A glutamate on one of the target's helices sits at the heart of this binding site, with more acidic residues on one side and a hydrophobic patch on the other. The target is a carrier domain-containing protein from Actinomycetes, possibly just one domain of it, and the binder is an antibody Fv. Every structure here, and every verdict on whether binding rises, falls or holds, is computed rather than measured.

Target: MTAESTAPAITAESVRNELLGFLTERIKTTVAPDQDLFSSGLVSSMFAMQLVVHLEEAYDIAIVGSDLKLDSFRTVETMTSLVLRLKDDGGDA

Starting design: VH: QLQLQESGPGLVKPSETLTLTCTVSGGSISSGNYIWVWIRQPPGKGLEWIGHILPNGITYYNPSLKSRVTVSVDTSKNQFSLKLNSVAATDTALYYCARIVYTFERRSIDIWGQGTLVTVSS VL: QSALTQPASVSGSPGQSITISCTGTSSDSRRLDFVSWYQQHPGKAPELMIYKVSNRPSGVSDRFSGSKSGNTASLTISGLQAEDEADYYCSSIFSSKALVFGGGTKLTVL

Predicted starting complex, target first:
């Protein structure tokens, strides 16, 4: 019945879907990937730090320097691009 | 103003489990931007991170201790706790609880408890 | 987890300036972007002196300053006073996953 599942490949679609799921669970409404989460009132700056912690945990990345600012979390699209860049930058140890 | 106070035994026998509790007063442990951490300091030695718990309940531990340590929160009592299994003499230390500010501007400890000395001895 | 290396001790005379270094083992200097420094007098809990490399919390003397160059952070204490004699720890929080301390530096004021 079940094959042992490995972590899904990290793609724009997988990150976007994970983020949409995270947001839907917490704000109880569906958002568009390009929707401004702050001007819509759906996400506060305190909630944005929950996104930081979530992304660091989910993708084993660190969000620091110029990336640690509200604009980085404005839309699902911008967060998706951030995650993909940071996974690519920090791939090999 | 928010304060942290450690409590627990001062003496623990080898191979037993050490349990310490940190009581938070003057504020709520449930606030969203704080991480709650345990740190220890063996006599005459430096500070060592033990582990911490994030607002969403996820825990992270020092790899050197990970197999023996658990950090947990009891929001109804406004407390968080450290459990360290199978203690040895090398676990003798001053134990601190502390609060980490984790925001866009800060990633640092802003409040420390007073510390509680735990001696592991037969 | 990345290690942080500090000298075991430094010393200076009253009125002088001293610098305590904190060097990371990782090639990624961003691991020091949120370096903080703690002062610990004997028998007391540590106290935050500097956060995010160079910021002083309210109540900390402007004799204390912080900086970073590459993979080394520095705490500078100017106008040394007897009460500055203490242990100093650097610390790094690169992500929510870990807290790292340096080994500590004993400052002696001669």
């Amino acid at each position: 019945m079940t094959a042992e599942s490995t972590a899904p490949a990290i793609t724009a679609e997988s990150v976007r879907n994970e983020l949409l799921g995270f947001l839907t669970e917490r704000i109880k409404t569906t958002v568009a990937p390009d929707q401004d989460l702050f001007s819509s009132g759906l996400v506060s700056s305190m909630f944005a730090m929950q996104l930081v912690v979530h992304l660091e945990e989910a993708y084993d990345i660190a969000i620091v320097g110029s990336d640690l600012k509200l604009d980085s979390f404005r839309t699902v699209e911008t967060m998706t691009s951030l995650v993909l860049r940071l996974k690519d930058d920090g791939g090999d140890a | 103003q928010l304060q942290l106070q450690e409590s627990g035994p001062g003496l623990v026998k080898p191979s037993e489990t050490l349990t310490l509790t940190c009581t938070v007063s003057g504020g709520s442990i449930s606030s969203g931007n704080y991480i709650w951490v345990w740190i220890r300091q063996p006599p005459g030695k430096g500070l060592e991170w033990i582990g911490h718990i994030l607002p969403n309940g996820i825990t992270y531990y020092n790899p050197s201790l990970k197999s023996r340590v658990t950090v947990s929160v009891d929001t109804s009592k406004n407390q968080f706790s450290l459990k360290l299994n199978s203690v040895a003499a090398t676990d003798t230390a001053l134990y601190y609880c502390a609060r980490i500010v984790y925001t866009f501007e800060r990633r640092s400890i802003d409040i420390w408890g007073q510390g509680t000395l735990v001696t592991v001895s037969s | 987890q990345s290690a942080l290396t500090q000298p075991a001790s430094v010393s200076g005379s009253p009125g002088q300036s001293i610098t305590i270094s904190c060097t990371g083992t990782s090639s990624d200097s961003r691991r020091l972007d949120f370096v903080s420094w703690y002062q610990q007098h004997p028998g007391k809990a540590p106290e935050l002196m500097i956060y995010k490399v160079s910021n002083r919390p309210s109540g900390v003397s402007d004799r204390f300053s912080g900086s970073k160059s590459g993979n080394t952070a520095s705490l500078t204490i100017s106008g040394l006073q007897a009460e500055d004699e203490a242990d100093y720890y650097c610390s790094s929080i690169f992500s929510s996953k870990a807290l790292v301390f340096g080994g500590g530096t004993k400052l002696t004021v001669l």

Binder residues are marked heavy or light and numbered sequentially along each chain; unmarked residues are the target's. Initially that glutamate, Glu56, meets heavy Tyr102, heavy Arg107 and light Ser96, while heavy Phe104 covers the hydrophobic patch. Each step is compared with the reference, the best design so far, and only improvements are carried forward.

Would the binder be predicted to bind better or worse after heavy Phe104Ile + light Phe94Met?

Result: Far worse. In the reference, heavy Phe104 in CDR-H3 rests against Ala48, Met49, Leu68, Lys69, Leu70 and Phe73, and light Phe94 in CDR-L3 covers Ala62 and Val64. With both rings gone, the binder cannot be placed reliably, and neither mutation can be blamed alone.

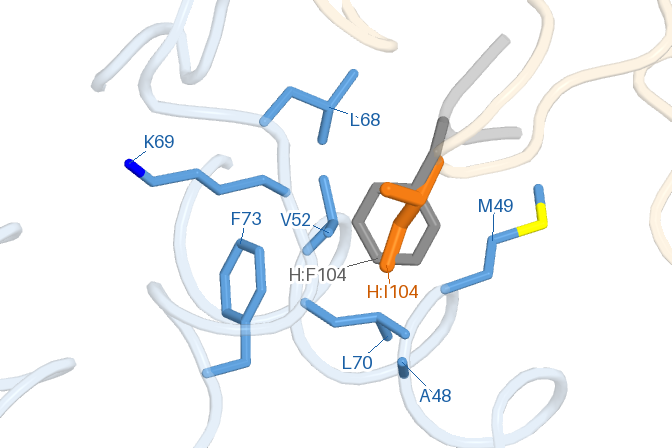
Heavy Phe104Ile, with the old side chain gray, the new one orange, and target residues including Met49, Leu68 and Phe73 blue. In every panel, a dashed line is a polar contact in that particular model; the text counts only contacts that most of the models share.

Would the heavy Arg107Pro + light Phe94Leu variant be preferred over the reference?

Result: No; neither is predicted to bind better. Heavy Arg107 in CDR-H3 gives up its salt bridge to Glu56 and hydrogen bond to the Ile63 backbone, and light Leu94 only grazes Val64. New contacts, including a salt bridge from light Arg30 to Asp67, may compensate.

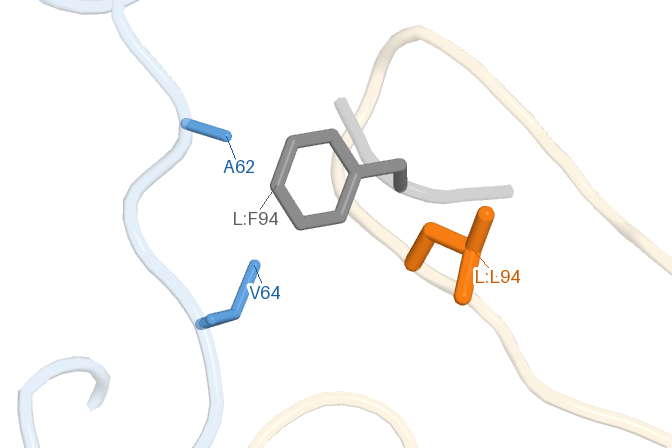
Light Phe94Leu beside target Ala62 and Val64.

Is heavy Arg107Leu + light Ser96Gly deleterious to modelled binding?

Result: No, it is about neutral. Both positions lose their polar bonds to Glu56. Meanwhile heavy Asn56 reaches Val53, heavy Tyr60 bonds to Glu57 and light Asp33 meets Gly65, perhaps offsetting the loss.

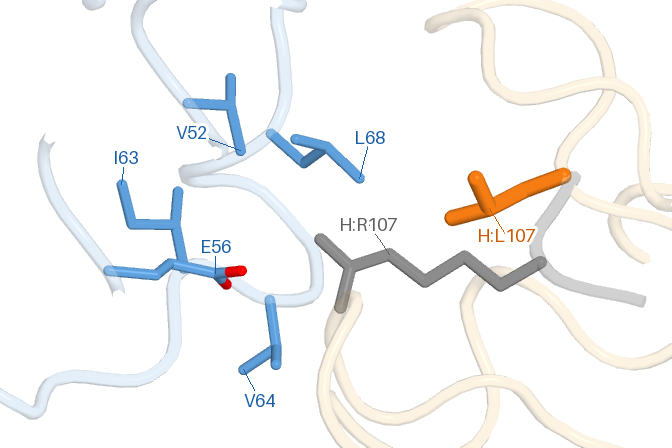
Heavy Arg107Leu near target Glu56, Ile63 and Leu68.

Could light Ser95Asp cost the binder some of its grip?

Result: Yes, the predicted grip loosens. The CDR-L3 serine lies against Ala62, whereas aspartate only brushes Ala62 and Glu56. Heavy Tyr102 and heavy Arg107 each lose a hydrogen bond too. Repulsion between the new carboxylate and Glu56 is a plausible cause.

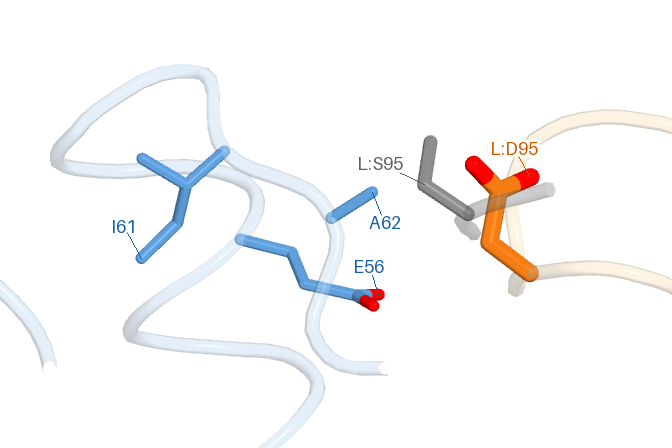
Light Ser95Asp with target Glu56, Ile61 and Ala62.

Does heavy Phe104Leu reduce computed binding?

Result: Yes, it does. Leucine keeps Met49, Leu68 and Leu70 but lets go of Ala48, Lys69 and Phe73. Being hydrophobic is apparently not enough: the broad ring spans more of this patch than a smaller, branched side chain.

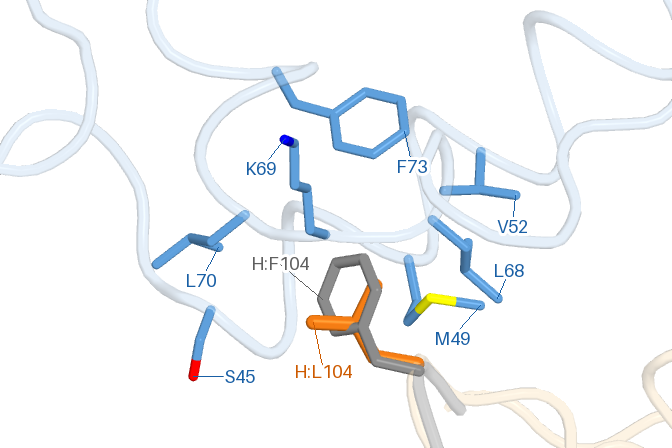
Heavy Phe104Leu among target Met49, Leu68, Leu70 and Phe73.

How would heavy Leu54Ser change engagement with the target?

Result: It strengthens predicted engagement, and the variant becomes the reference. This CDR-H2 position trades a hydrophobic contact with Val53 for a hydrogen bond to Glu57. Heavy Pro55 and heavy Asn56 now cover Val53, and heavy Tyr60 meets Glu57, suggesting that the smaller residue lets the loop settle closer.

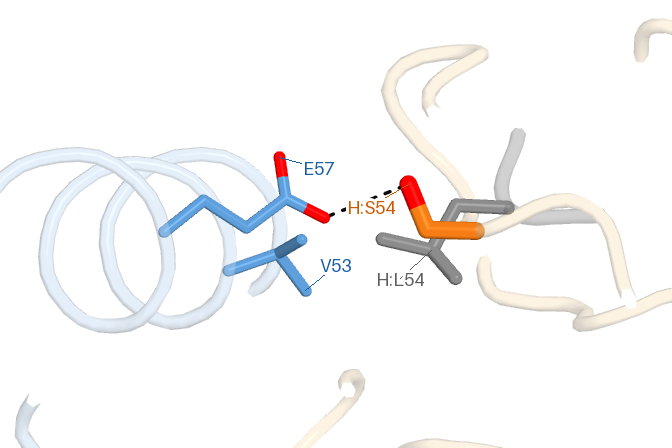
Heavy Leu54Ser beside target Val53 and Glu57.

Should we expect better or worse binding after heavy Phe104Leu + heavy Arg106Glu?

Result: Far worse, by prediction. Leucine again covers only part of the hydrophobic patch. Heavy position 106 has no lasting target contact before or after, so contacts do not explain the deeper fall, though reversing a positive charge near an acidic site could contribute.

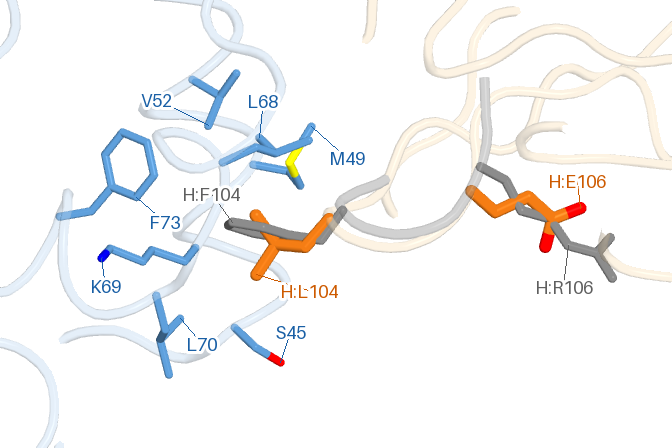
Heavy Phe104Leu + heavy Arg106Glu with target Met49, Leu68, Leu70 and Phe73.

Would light Asp33Glu + light Phe94Tyr be preferred over the reference?

Result: Yes, it is predicted to bind better, and both mutations are kept. In CDR-L1, light Asp33 hardly reaches the target; glutamate, one carbon longer, lies against Val64 and hydrogen-bonds to the Gly65 backbone. Tyrosine preserves the ring over Ala62 and Val64, and heavy Asn56 gains a bond to the Gln50 backbone. The credit belongs to the pair.

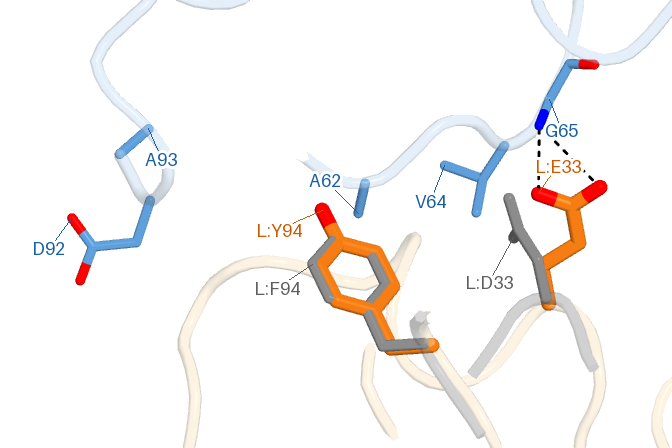
Light Asp33Glu + light Phe94Tyr near target Ala62, Val64 and Gly65.

Is heavy Arg107Met deleterious to predicted binding?

Result: Yes, it is. Methionine finds Leu68 but cannot replace the bonds to Glu56 and Ile63, and two CDR-H2 hydrogen bonds also vanish. Earlier replacements of this arginine are tolerated alongside other mutations in a different reference, so its value seems to depend on context.

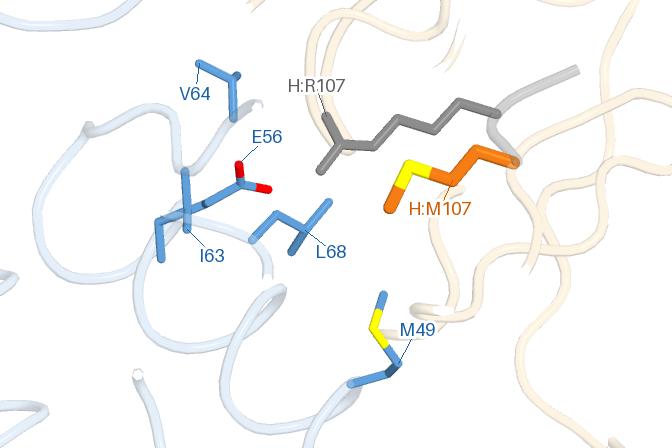
Heavy Arg107Met with target Glu56, Ile63 and Leu68.

Could heavy Asn56Gly loosen the binder's grip?

Result: No, the modelled grip stays much as before. Glycine gives up the Gln50 backbone bond and only skims Val53 and Glu57. The contacts do not explain why this costs so little.

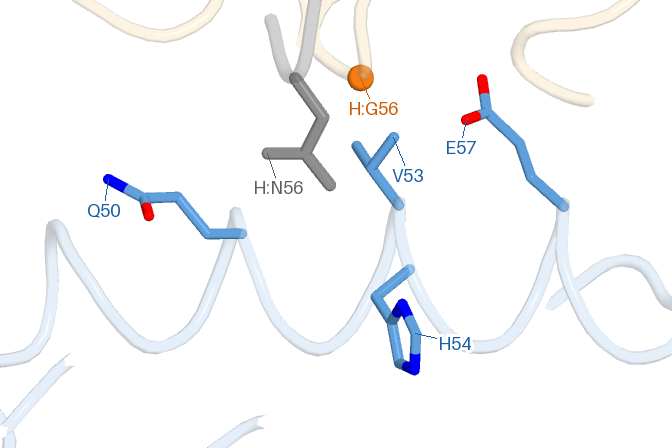
Heavy Asn56Gly near target Gln50, Val53 and Glu57.

Does light Tyr94Leu reduce expected binding?

Result: Yes, it reduces it. Leucine holds Ala62 but loses Val64, and heavy Asn56 loses its Gln50 bond. A ring probably spans this target loop better. Leucine's earlier tolerance here comes with a second mutation and new CDR-L1 contacts, which may mask a cost.

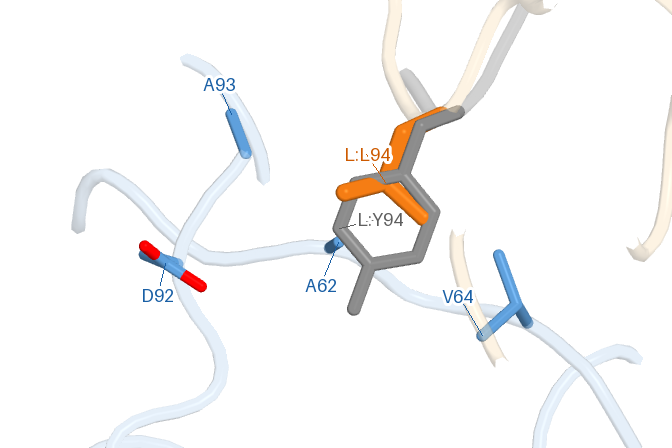
Light Tyr94Leu beside target Ala62 and Val64.

How would heavy Tyr60Lys + heavy Tyr102Arg change engagement?

Result: Predicted engagement weakens greatly. Lysine forms a salt bridge with Asp60, and arginine forms one with Glu56 in place of tyrosine's hydrogen bond. Yet heavy position 102 loses Met49, and the CDR-H2 contacts rearrange. The new charge pairs may not repay the lost packing and the cost of shedding water.

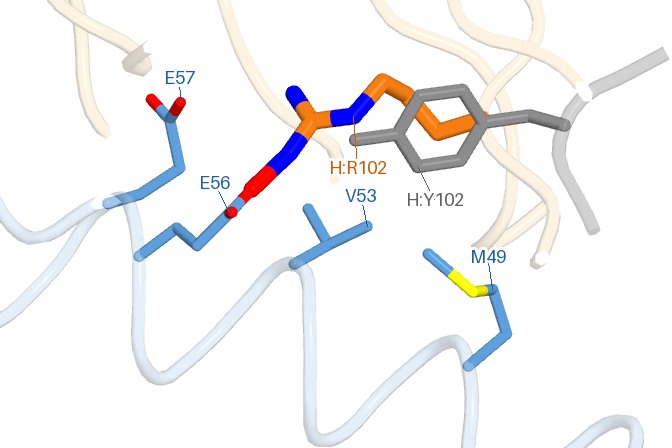
Heavy Tyr102Arg with target Met49, Val53 and Glu56.

Would modelled binding be better or worse after heavy Arg106Ser + light Glu33Asp?

Result: Worse. The shorter aspartate keeps the Gly65 bond but loses Val64, and light Ser96 drops a hydrogen bond to Glu56. Heavy position 106 still has no stable partner. Lost reach is a reasonable explanation, but the missing positive charge may matter too.

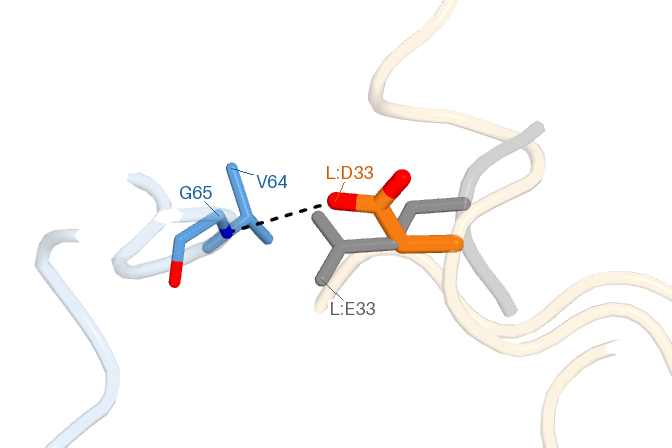
Light Glu33Asp beside target Val64 and Gly65.

Would heavy Asn56Leu + heavy Ile58Asn be favored over the reference?

Result: Yes, it is predicted to bind better and becomes the reference. Leucine exchanges the Gln50 backbone bond for wider packing across Gln50, Val53 and His54. Asparagine keeps isoleucine's contact with Glu57 and adds a hydrogen bond, as suits an amide facing a carboxylate. Either mutation, or both, may be responsible.

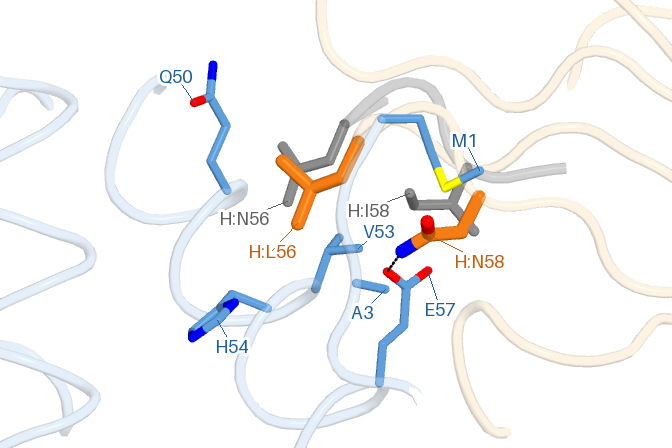
Heavy Asn56Leu + heavy Ile58Asn with target Gln50, Val53, His54 and Glu57.

Is light Ser95Phe harmful to computed binding?

Result: No, it is roughly neutral. The ring retains serine's contacts with Glu56 and Ala62 and adds Ala93, while light Ser96 loses a bond to Glu57. Since bulk fits here, aspartate's earlier penalty more likely reflects charge.

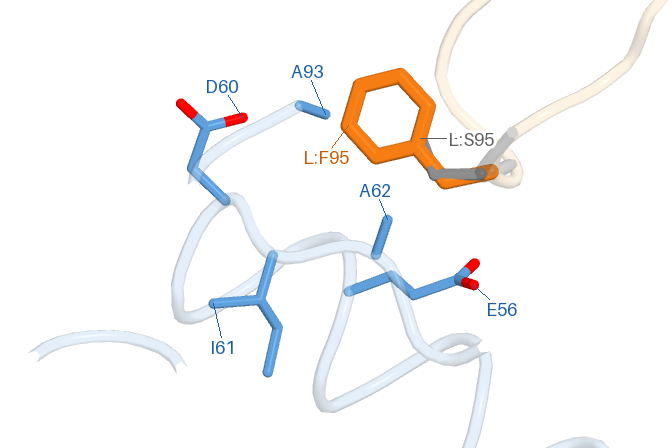
Light Ser95Phe near target Glu56, Ala62 and Ala93.

Could heavy Thr103Ser cost the binder some grip?

Result: No, the predicted grip is about the same. This CDR-H3 threonine only brushes Met49, and serine brushes Met49 and Leu68, so the missing methyl group probably does little at the interface.

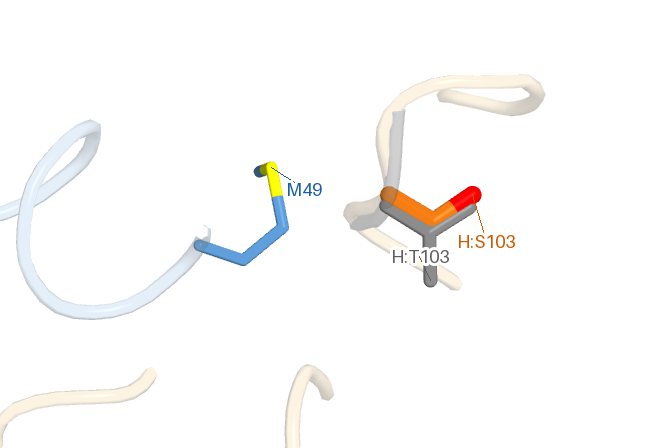
Heavy Thr103Ser beside target Met49.

Does heavy Leu56Asn + light Lys97Leu reduce binding?

Result: No, predicted binding holds. Asparagine regains the Gln50 backbone bond but gives up His54. Light Leu97 replaces lysine's salt bridge to Asp60 with packing along Glu56, Glu57 and Asp60. The trades may each be minor, or may cancel.

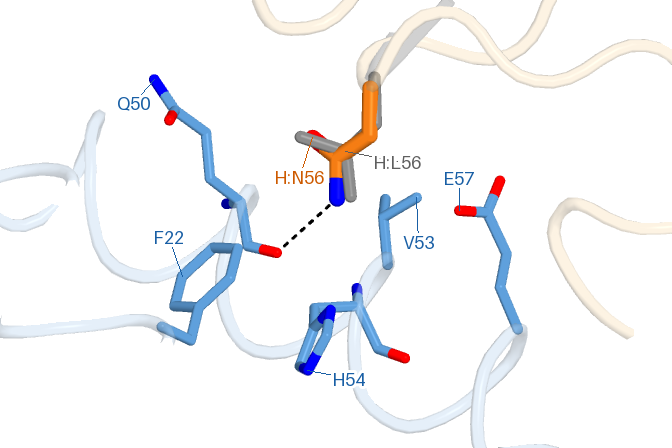
Heavy Leu56Asn with target Gln50, Val53 and His54.

The best design overall carries heavy Leu54Ser + heavy Asn56Leu + heavy Ile58Asn + light Asp33Glu + light Phe94Tyr. It is predicted to bind far better than the start, with a confidently modelled interface.

Final design: VH: QLQLQESGPGLVKPSETLTLTCTVSGGSISSGNYIWVWIRQPPGKGLEWIGHISPLGNTYYNPSLKSRVTVSVDTSKNQFSLKLNSVAATDTALYYCARIVYTFERRSIDIWGQGTLVTVSS VL: QSALTQPASVSGSPGQSITISCTGTSSDSRRLEFVSWYQQHPGKAPELMIYKVSNRPSGVSDRFSGSKSGNTASLTISGLQAEDEADYYCSSIYSSKALVFGGGTKLTVL

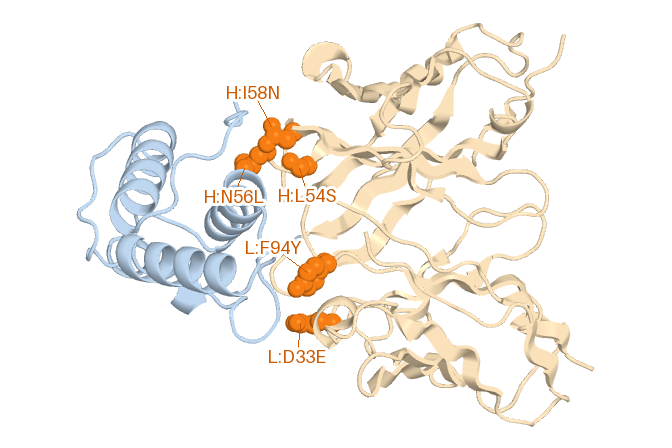
The whole final complex, with the target pale blue, the binder pale orange and side chains that differ from the start as orange spheres.

So what does this target want? The predictions favor aromatic rings on its hydrophobic surfaces: most clearly heavy Phe104 among Met49, Leu68, Leu70 and Phe73, then light Tyr94 over Ala62 and Val64, and probably heavy Tyr102. They favor polar partners for its glutamates, with heavy Arg107 and light Ser96 at Glu56, though these can be traded in some settings, and a small hydrogen-bond donor at heavy position 54 facing Glu57. Heavy Leu56 with heavy Asn58, and light Glu33 with light Tyr94, are favored as pairs.

The predictions argue against shrinking the ring at heavy position 104, placing an acid at light position 95, or exchanging both heavy Tyr60 and heavy Tyr102 for basic residues, even though that exchange creates salt bridges.